The target is a Bro-N domain-containing protein from Streptomyces, possibly just one domain of it.

Target sequence: MSSRPAPASQGRWPGRHRRATITVFYRSAPLRVRVDNGQVLWFVRDLGPAIGFRRPLTPGRAVPQILLTTTELWSAMTTAGFRPPCEFVAWAQDLPGRLA

Starting antibody Fv, with heavy (HC) and light (LC) chains each numbered sequentially: VH: QVQLQQSDAELVKPGASVKISCKASGYDFTLYSMHWAKQKPEQGLEWIGYIFPYNGVTKYNEKFKGKATLTADKSSSTAYMQLNSLTSEDSAVYFCKRRDSRHWGQGTTLTVSS VL: DIQMTQSPASLSVSVGETVTITCRASENVGLYVAWYQQKQGKSPQLLVYAAYFRADGVPSRFSGSGSGTQYSLKINSLQSEDFGSYYCQHDKFYPHTFGGGTRLEIK

A model of the two together, with the target as the first chain:
Amino acid sequence: MSSRPAPASQGRWPGRHRRATITVFYRSAPLRVRVDNGQVLWFVRDLGPAIGFRRPLTPGRAVPQILLTTTELWSAMTTAGFRPPCEFVAWAQDLPGRLA
Amino acid sequence: QVQLQQSDAELVKPGASVKISCKASGYDFTLYSMHWAKQKPEQGLEWIGYIFPYNGVTKYNEKFKGKATLTADKSSSTAYMQLNSLTSEDSAVYFCKRRDSRHWGQGTTLTVSS
Amino acid sequence: DIQMTQSPASLSVSVGETVTITCRASENVGLYVAWYQQKQGKSPQLLVYAAYFRADGVPSRFSGSGSGTQYSLKINSLQSEDFGSYYCQHDKFYPHTFGGGTRLEIK
Repeated sequence: MSSRPAPASQGRWPGRHRRATITVFYRSAPLRVRVDNGQVLWFVRDLGPAIGFRRPLTPGRAVPQILLTTTELWSAMTTAGFRPPCEFVAWAQDLPGRLA
Repeated sequence: QVQLQQSDAELVKPGASVKISCKASGYDFTLYSMHWAKQKPEQGLEWIGYIFPYNGVTKYNEKFKGKATLTADKSSSTAYMQLNSLTSEDSAVYFCKRRDSRHWGQGTTLTVSS
Repeated sequence: DIQMTQSPASLSVSVGETVTITCRASENVGLYVAWYQQKQGKSPQLLVYAAYFRADGVPSRFSGSGSGTQYSLKINSLQSEDFGSYYCQHDKFYPHTFGGGTRLEIK
């Protein structure tokens, strides 16, 4: 059961916060995100089908669930030599305003 | 292809109001916020605010609250900026642009002549 | 409000040189930085979005870099068509502040 009406100081440690996973759509592609303290966290695995950003698979291991902030996502794409569509970047950066 | 077409240049007297339009075509007008910027001659750019046409939500630079009012008409895919109580400090070129910044209107020159 | 301190304000250089324009944000803007080129009398044109990504059609001689509060636009092997004004902008927090601009003149 997720924590409800948490005052700003509630959490698992000092400041533990509720996290909700929701599905948003980039065009028709579903993307899971968490909203944590005003930040959007992206489930990176969903970006393969949506925009072609895929992480190398590790043979013999389950694909990890990697959550990145939007800033961390741009950094990861830069490191991988991947250029996201400008439209995706704008849409993603607007998302907190749409969710508020 | 995406196009943002702004209304023609305006020459107005101090104290008047003007409404600048930005007609969007080539995309779903409701998918992106529409932003506005001001540029005085030989000066930099100032961000005025945005409107999200889907639901009419706006945000303003505090400097322009009370000066600018942003609206959008989904049926005509047109964003508007009304500027009130004009002074010579409002003389500038005004741009609309889509959130992704790839698409800017051509600019609307406003001259407030005392 | 976050200030974007852009430098230099103007620069006079020869074709073939490499230039670097910088913007310092007064707070961490987390790669939410765009760079624009503006020719006199024209609308700004997007060069770089999210600090690193070149917009479609922008030559590879343009590159963006930075993190946190420090961001740069580099133009390698300057061409005569590169003269004009350059602006950075953050879009992390409201208002979306522009830098003061850099006027790039070709000798």

All structures and binding changes here were predicted by a computational model, not measured.

The first mutant, LC L31T, replaced a CDR-L1 leucine that lay against the target's Thr71, Trp74 and Ser75. Predicted affinity fell sharply. The threonine reached only Thr71, which suggests that a short, polar side chain could not cover this stretch of helix as leucine had.

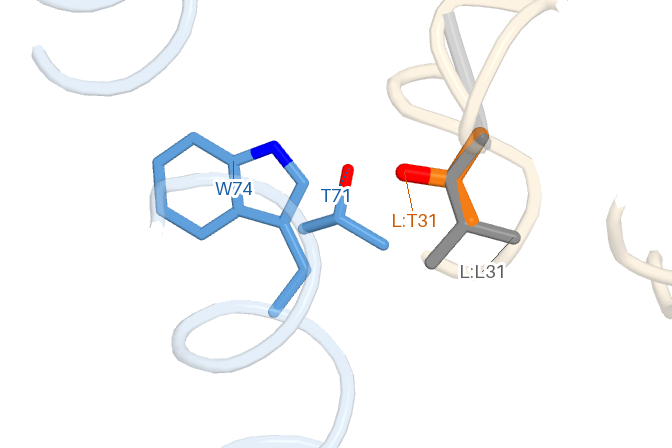
LC L31T near target Thr71 and Trp74, with the old side chain (gray) overlaid on the new pose, the new one in orange and target residues in blue. Dashes in these pictures mark polar contacts in a single prediction; the text counts only contacts that most of the models share.

HC Y32D+R99K changed a CDR-H1 tyrosine resting on target Ala90 and a CDR-H3 arginine that touched Gln93 and formed a salt bridge with Asp94. The pair was predicted to impair binding. HC Asp32 found no stable partner, while Lys99 touched Ala90 and Asp94 without the bridge. The pose shifted, and HC Ser33 lost its hydrogen bond to Asp94 as LC Tyr94 gained one. Either swap could have been responsible.

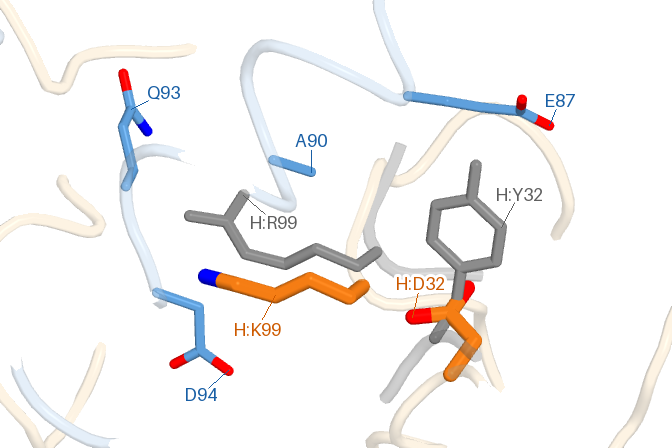
HC Y32D+R99K with target Glu87, Ala90, Gln93 and Asp94.

LC L31K+Y52E altered the leucine again, along with a CDR-L2 tyrosine that leaned on target Thr78. Computed binding went down steeply. LC Glu52 hydrogen-bonded to Thr78, but Lys31 kept only the Ser75 contact. Losing leucine's hold on Trp74 was a plausible cause, as with threonine, though the two swaps were not separated.

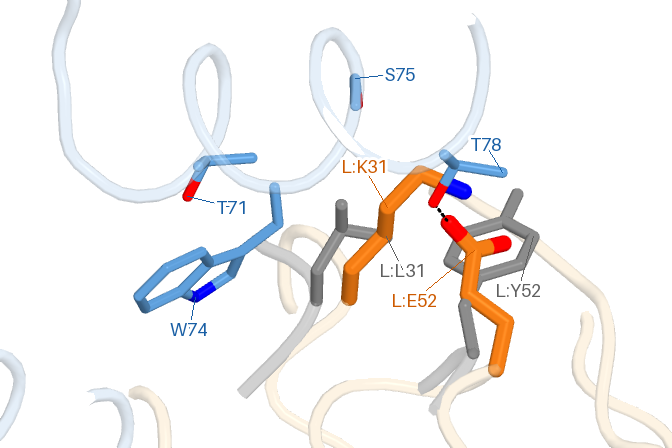
LC L31K+Y52E with target Thr71, Trp74, Ser75 and Thr78.

LC G30P replaced a CDR-L1 glycine whose backbone hydrogen-bonded to target Thr71. Predicted affinity fell. Proline kept the bond and added packing on Thr71, but neighboring LC Leu31 lost touch with Ser75. The rigid ring may have constrained the loop that positioned the leucine.

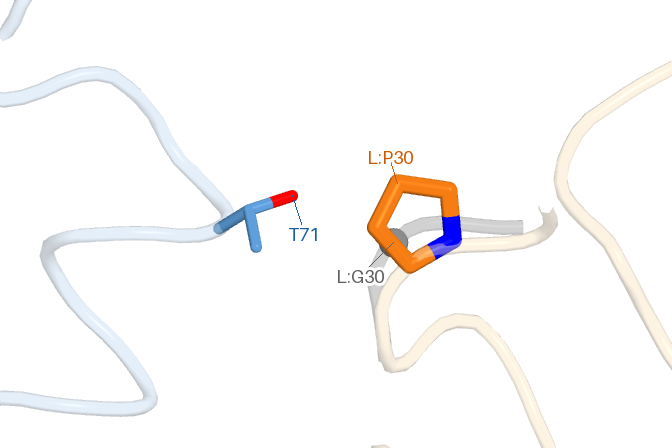
LC G30P beside target Thr71.

In CDR-H1, HC L31D+Y32F changed a leucine with no lasting target contact and the tyrosine on Ala90. Computed binding went up, and this mutant became the template. In a shifted pose, HC Phe32 lay against target Glu87, and Asp31 grazed Ser3 and Arg4. Hydrogen bonds from HC Ser33 to Asp94 and from LC Tyr49 to the Cys86 backbone disappeared. The ring may have seated better, or the acid may have suited the nearby arginine, but the contacts did not clearly explain the gain or assign it to either swap.

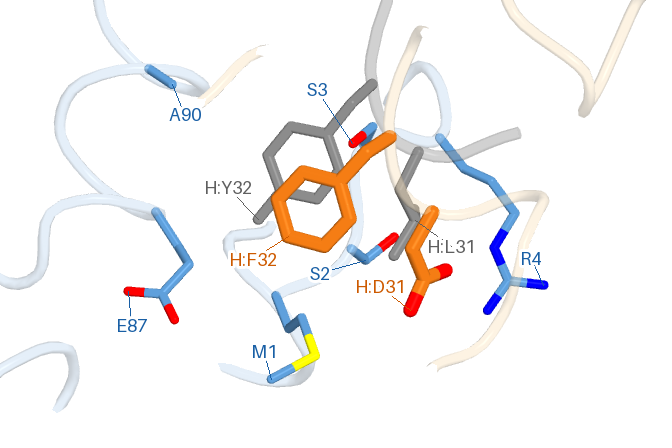
HC L31D+Y32F with target Met1 to Arg4, Glu87 and Ala90.

LC A50G+D91N, built on this new template, changed a CDR-L2 alanine packed against target Trp74 and a CDR-L3 aspartate hydrogen-bonded to Gln93. The result was a large drop in predicted affinity. The pose moved, leaving LC Gly50 only brushing Trp74 and Val89, and Asn91 only brushing Gln93. Removing a methyl group and a charged hydrogen-bond acceptor probably loosened the fit, in unknown proportions.

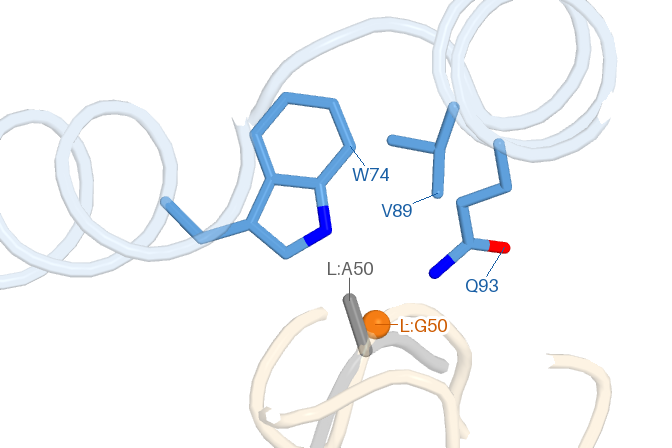
LC A50G from the double mutant, with target Trp74, Val89 and Gln93.

LC Y32H exchanged a CDR-L1 tyrosine that packed against target Thr70 and Gln93. It was predicted to impair binding. Histidine hydrogen-bonded to Thr71 and Gln93 in an altered pose, but these bonds apparently did not make up for the lost packing.

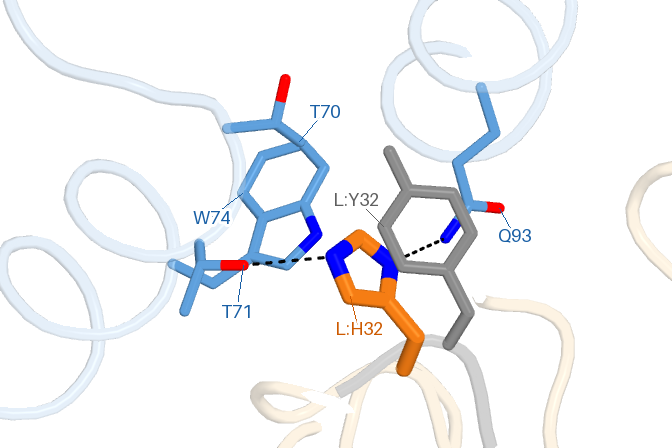
LC Y32H among target Thr70, Thr71, Trp74 and Gln93.

LC D56N took the charge off a CDR-L2 aspartate that formed a salt bridge with target Arg83. Computed binding stayed about level, and the template was kept. Asparagine made only glancing contact with the arginine, so the bridge seemed to have contributed little, as is common for ion pairs exposed to water.

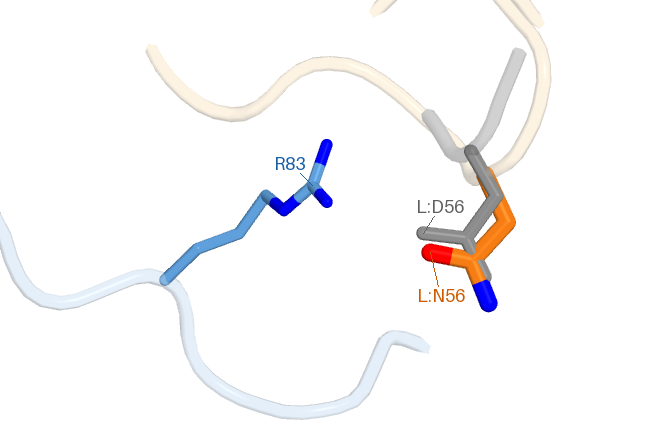
LC D56N beside target Arg83.

HC Y54L+LC G30D changed a CDR-H2 tyrosine that touched target Pro5 in the template, and the glycine bonded to Thr71. Predicted affinity was essentially unchanged, so neither swap was carried forward. HC Leu54 had no persistent contact, while LC Asp30 preserved the backbone bond. LC Tyr32 also lost Thr70, and LC Asp91 its bond to Gln93. Why these losses cost so little was unclear, but position 30 could evidently hold a side chain in this combination.

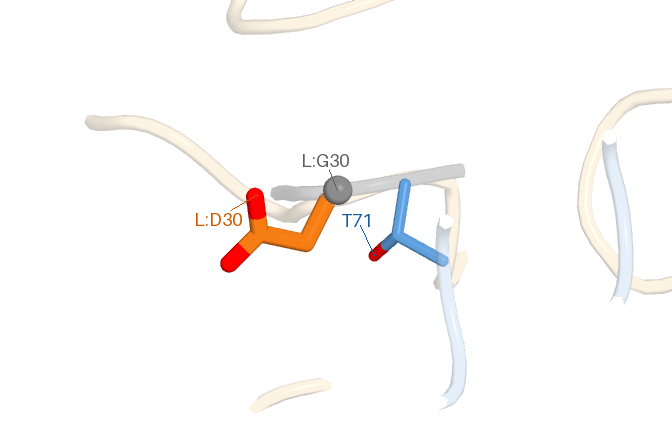
LC G30D from the double mutant, beside target Thr71.

LC F53Y added a hydroxyl to a CDR-L2 phenylalanine nestled among target Trp74, Met77, Arg83 and Pro84. Computed binding went far down. Tyrosine hydrogen-bonded to Thr78 and to the backbones of Thr78 and Phe82, but left Trp74 and Met77. The pose shifted, bringing HC Ser33 back to Asp94 and taking HC Asp100 off Cys86 and Glu87. Satisfying the hydroxyl probably drew the ring out of its hydrophobic seat.

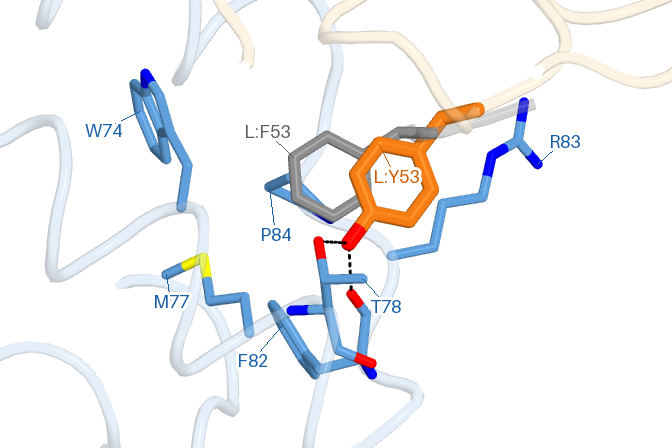
LC F53Y with target Trp74, Met77, Thr78, Phe82, Arg83 and Pro84.

HC R99Y replaced the arginine that, in the template, touched target Ala90 and paired with Asp94. This swap was predicted to impair binding severely. Tyrosine retained only Ala90, and new interactions elsewhere, including a salt bridge from HC Arg98 to Glu87, did not compensate. Both this mutant and the lysine one lost the bridge to Asp94, suggesting that arginine's reach and charged head mattered together.

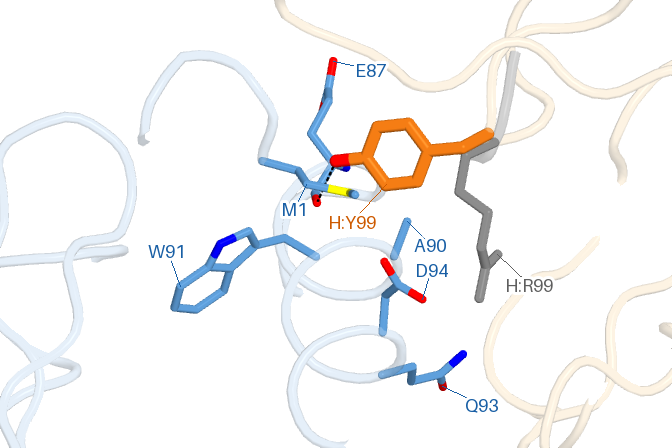
HC R99Y with target Met1, Glu87, Ala90, Trp91, Gln93 and Asp94.

LC Y32E put an acid in place of the tyrosine on target Thr70 and Gln93. Predicted affinity held roughly steady, and the template stayed. Glutamate hydrogen-bonded to Trp74 and Gln93, and a change of pose gave CDR-H1 backbone bonds to Asp94 and Arg98. Together these may have offset the missing ring more fully than histidine's bonds had.

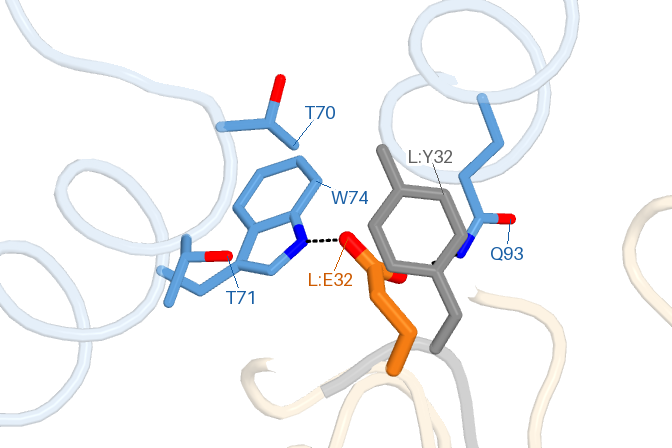
LC Y32E among target Thr70, Thr71, Trp74 and Gln93.

LC Y52T shortened the tyrosine lying on target Thr78. It was predicted to improve binding and was carried into the template. Threonine kept the packing and added a hydrogen bond to Thr78, likely because its hydroxyl sat at a more suitable distance. Glutamate had also bonded there, but the accompanying L31K swap could have masked any benefit.

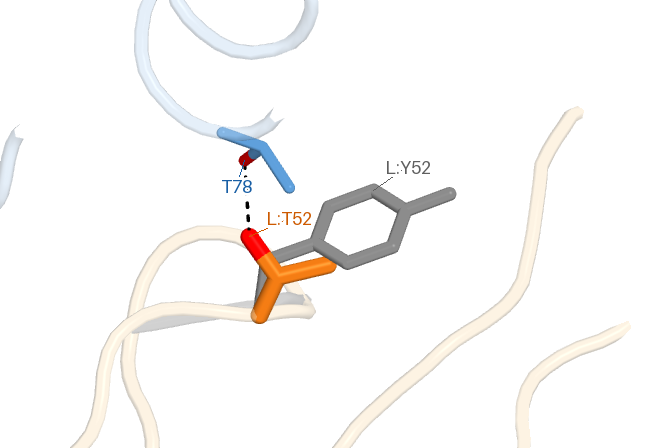
LC Y52T beside target Thr78.

LC Y32L returned to the tyrosine contacting target Thr70 and Gln93. Predicted affinity fell a long way. Leucine merely skimmed Thr71, Trp74 and Gln93, and in the shifted pose LC Leu31 lost Thr71, although CDR-H1 gained contacts. Leucine offered neither tyrosine's broad face nor the hydrogen bonds of histidine and glutamate, which may explain why it fared worst at this position.

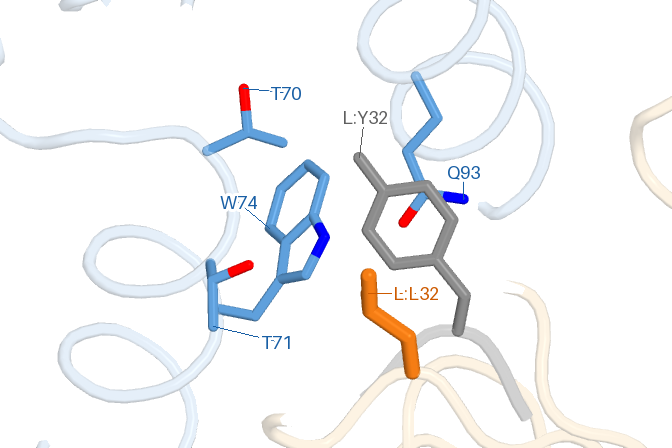
LC Y32L among target Thr70, Thr71, Trp74 and Gln93.

HC F32S+LC F53L removed two rings, one on target Glu87 and the other among Trp74, Met77, Arg83 and Pro84. Computed binding went down heavily. HC Ser32 hardly reached Asp94, and LC Leu53 held only Pro84. The pose moved and several other LC contacts were lost, including the Asp91 bond to Gln93. Reduced aromatic packing was the likely cause, though neither swap was tested alone.

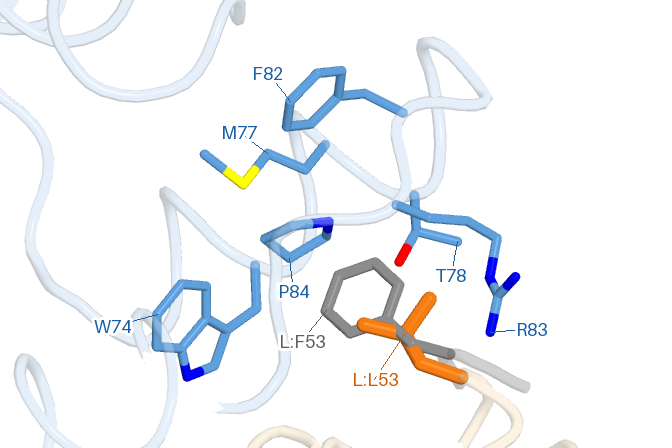
LC F53L from the double mutant, with target Trp74, Met77, Thr78, Phe82, Arg83 and Pro84.

The best design overall carried HC L31D+Y32F and LC Y52T. Its interface was modelled with confidence, and its predicted affinity was far above that of the starting antibody.

Final sequences: VH: QVQLQQSDAELVKPGASVKISCKASGYDFTDFSMHWAKQKPEQGLEWIGYIFPYNGVTKYNEKFKGKATLTADKSSSTAYMQLNSLTSEDSAVYFCKRRDSRHWGQGTTLTVSS VL: DIQMTQSPASLSVSVGETVTITCRASENVGLYVAWYQQKQGKSPQLLVYAATFRADGVPSRFSGSGSGTQYSLKINSLQSEDFGSYYCQHDKFYPHTFGGGTRLEIK

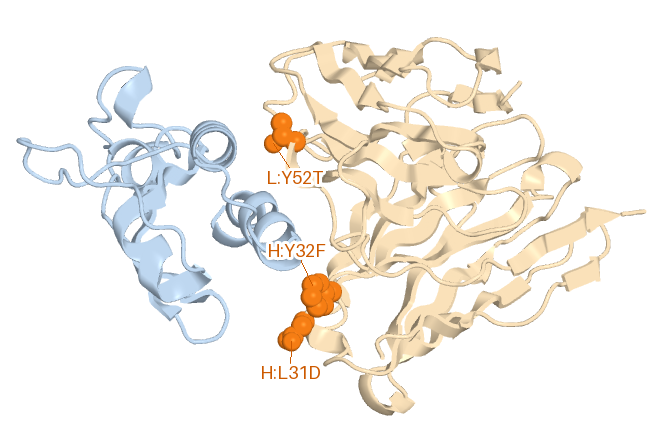
The final complex, with the target in pale blue, the antibody in pale orange and the changed side chains as orange spheres.

For this target, the predictions favored close hydrophobic packing around Trp74, with leucine at LC 31, phenylalanine at LC 53 and probably alanine at LC 50. They favored a small hydroxyl-bearing threonine at LC 52 against Thr78, arginine at HC 99 against Asp94, and the HC Asp31 and Phe32 pair, with the ring on Glu87. Near Gln93, LC 32 did best as tyrosine or glutamate, and LC Asp91 seemed worth keeping. LC Tyr49 and Arg54 held the target's Arg83 to Val89 stretch but were never varied, while the charge at LC 56 appeared dispensable.

The predictions argued against proline at LC 30, short polar or charged residues at LC 31, leucine or histidine at LC 32, a hydroxyl on the LC 53 ring, and giving up the salt bridge to Asp94. A new hydrogen bond was most promising when it came on top of the existing packing instead of displacing it.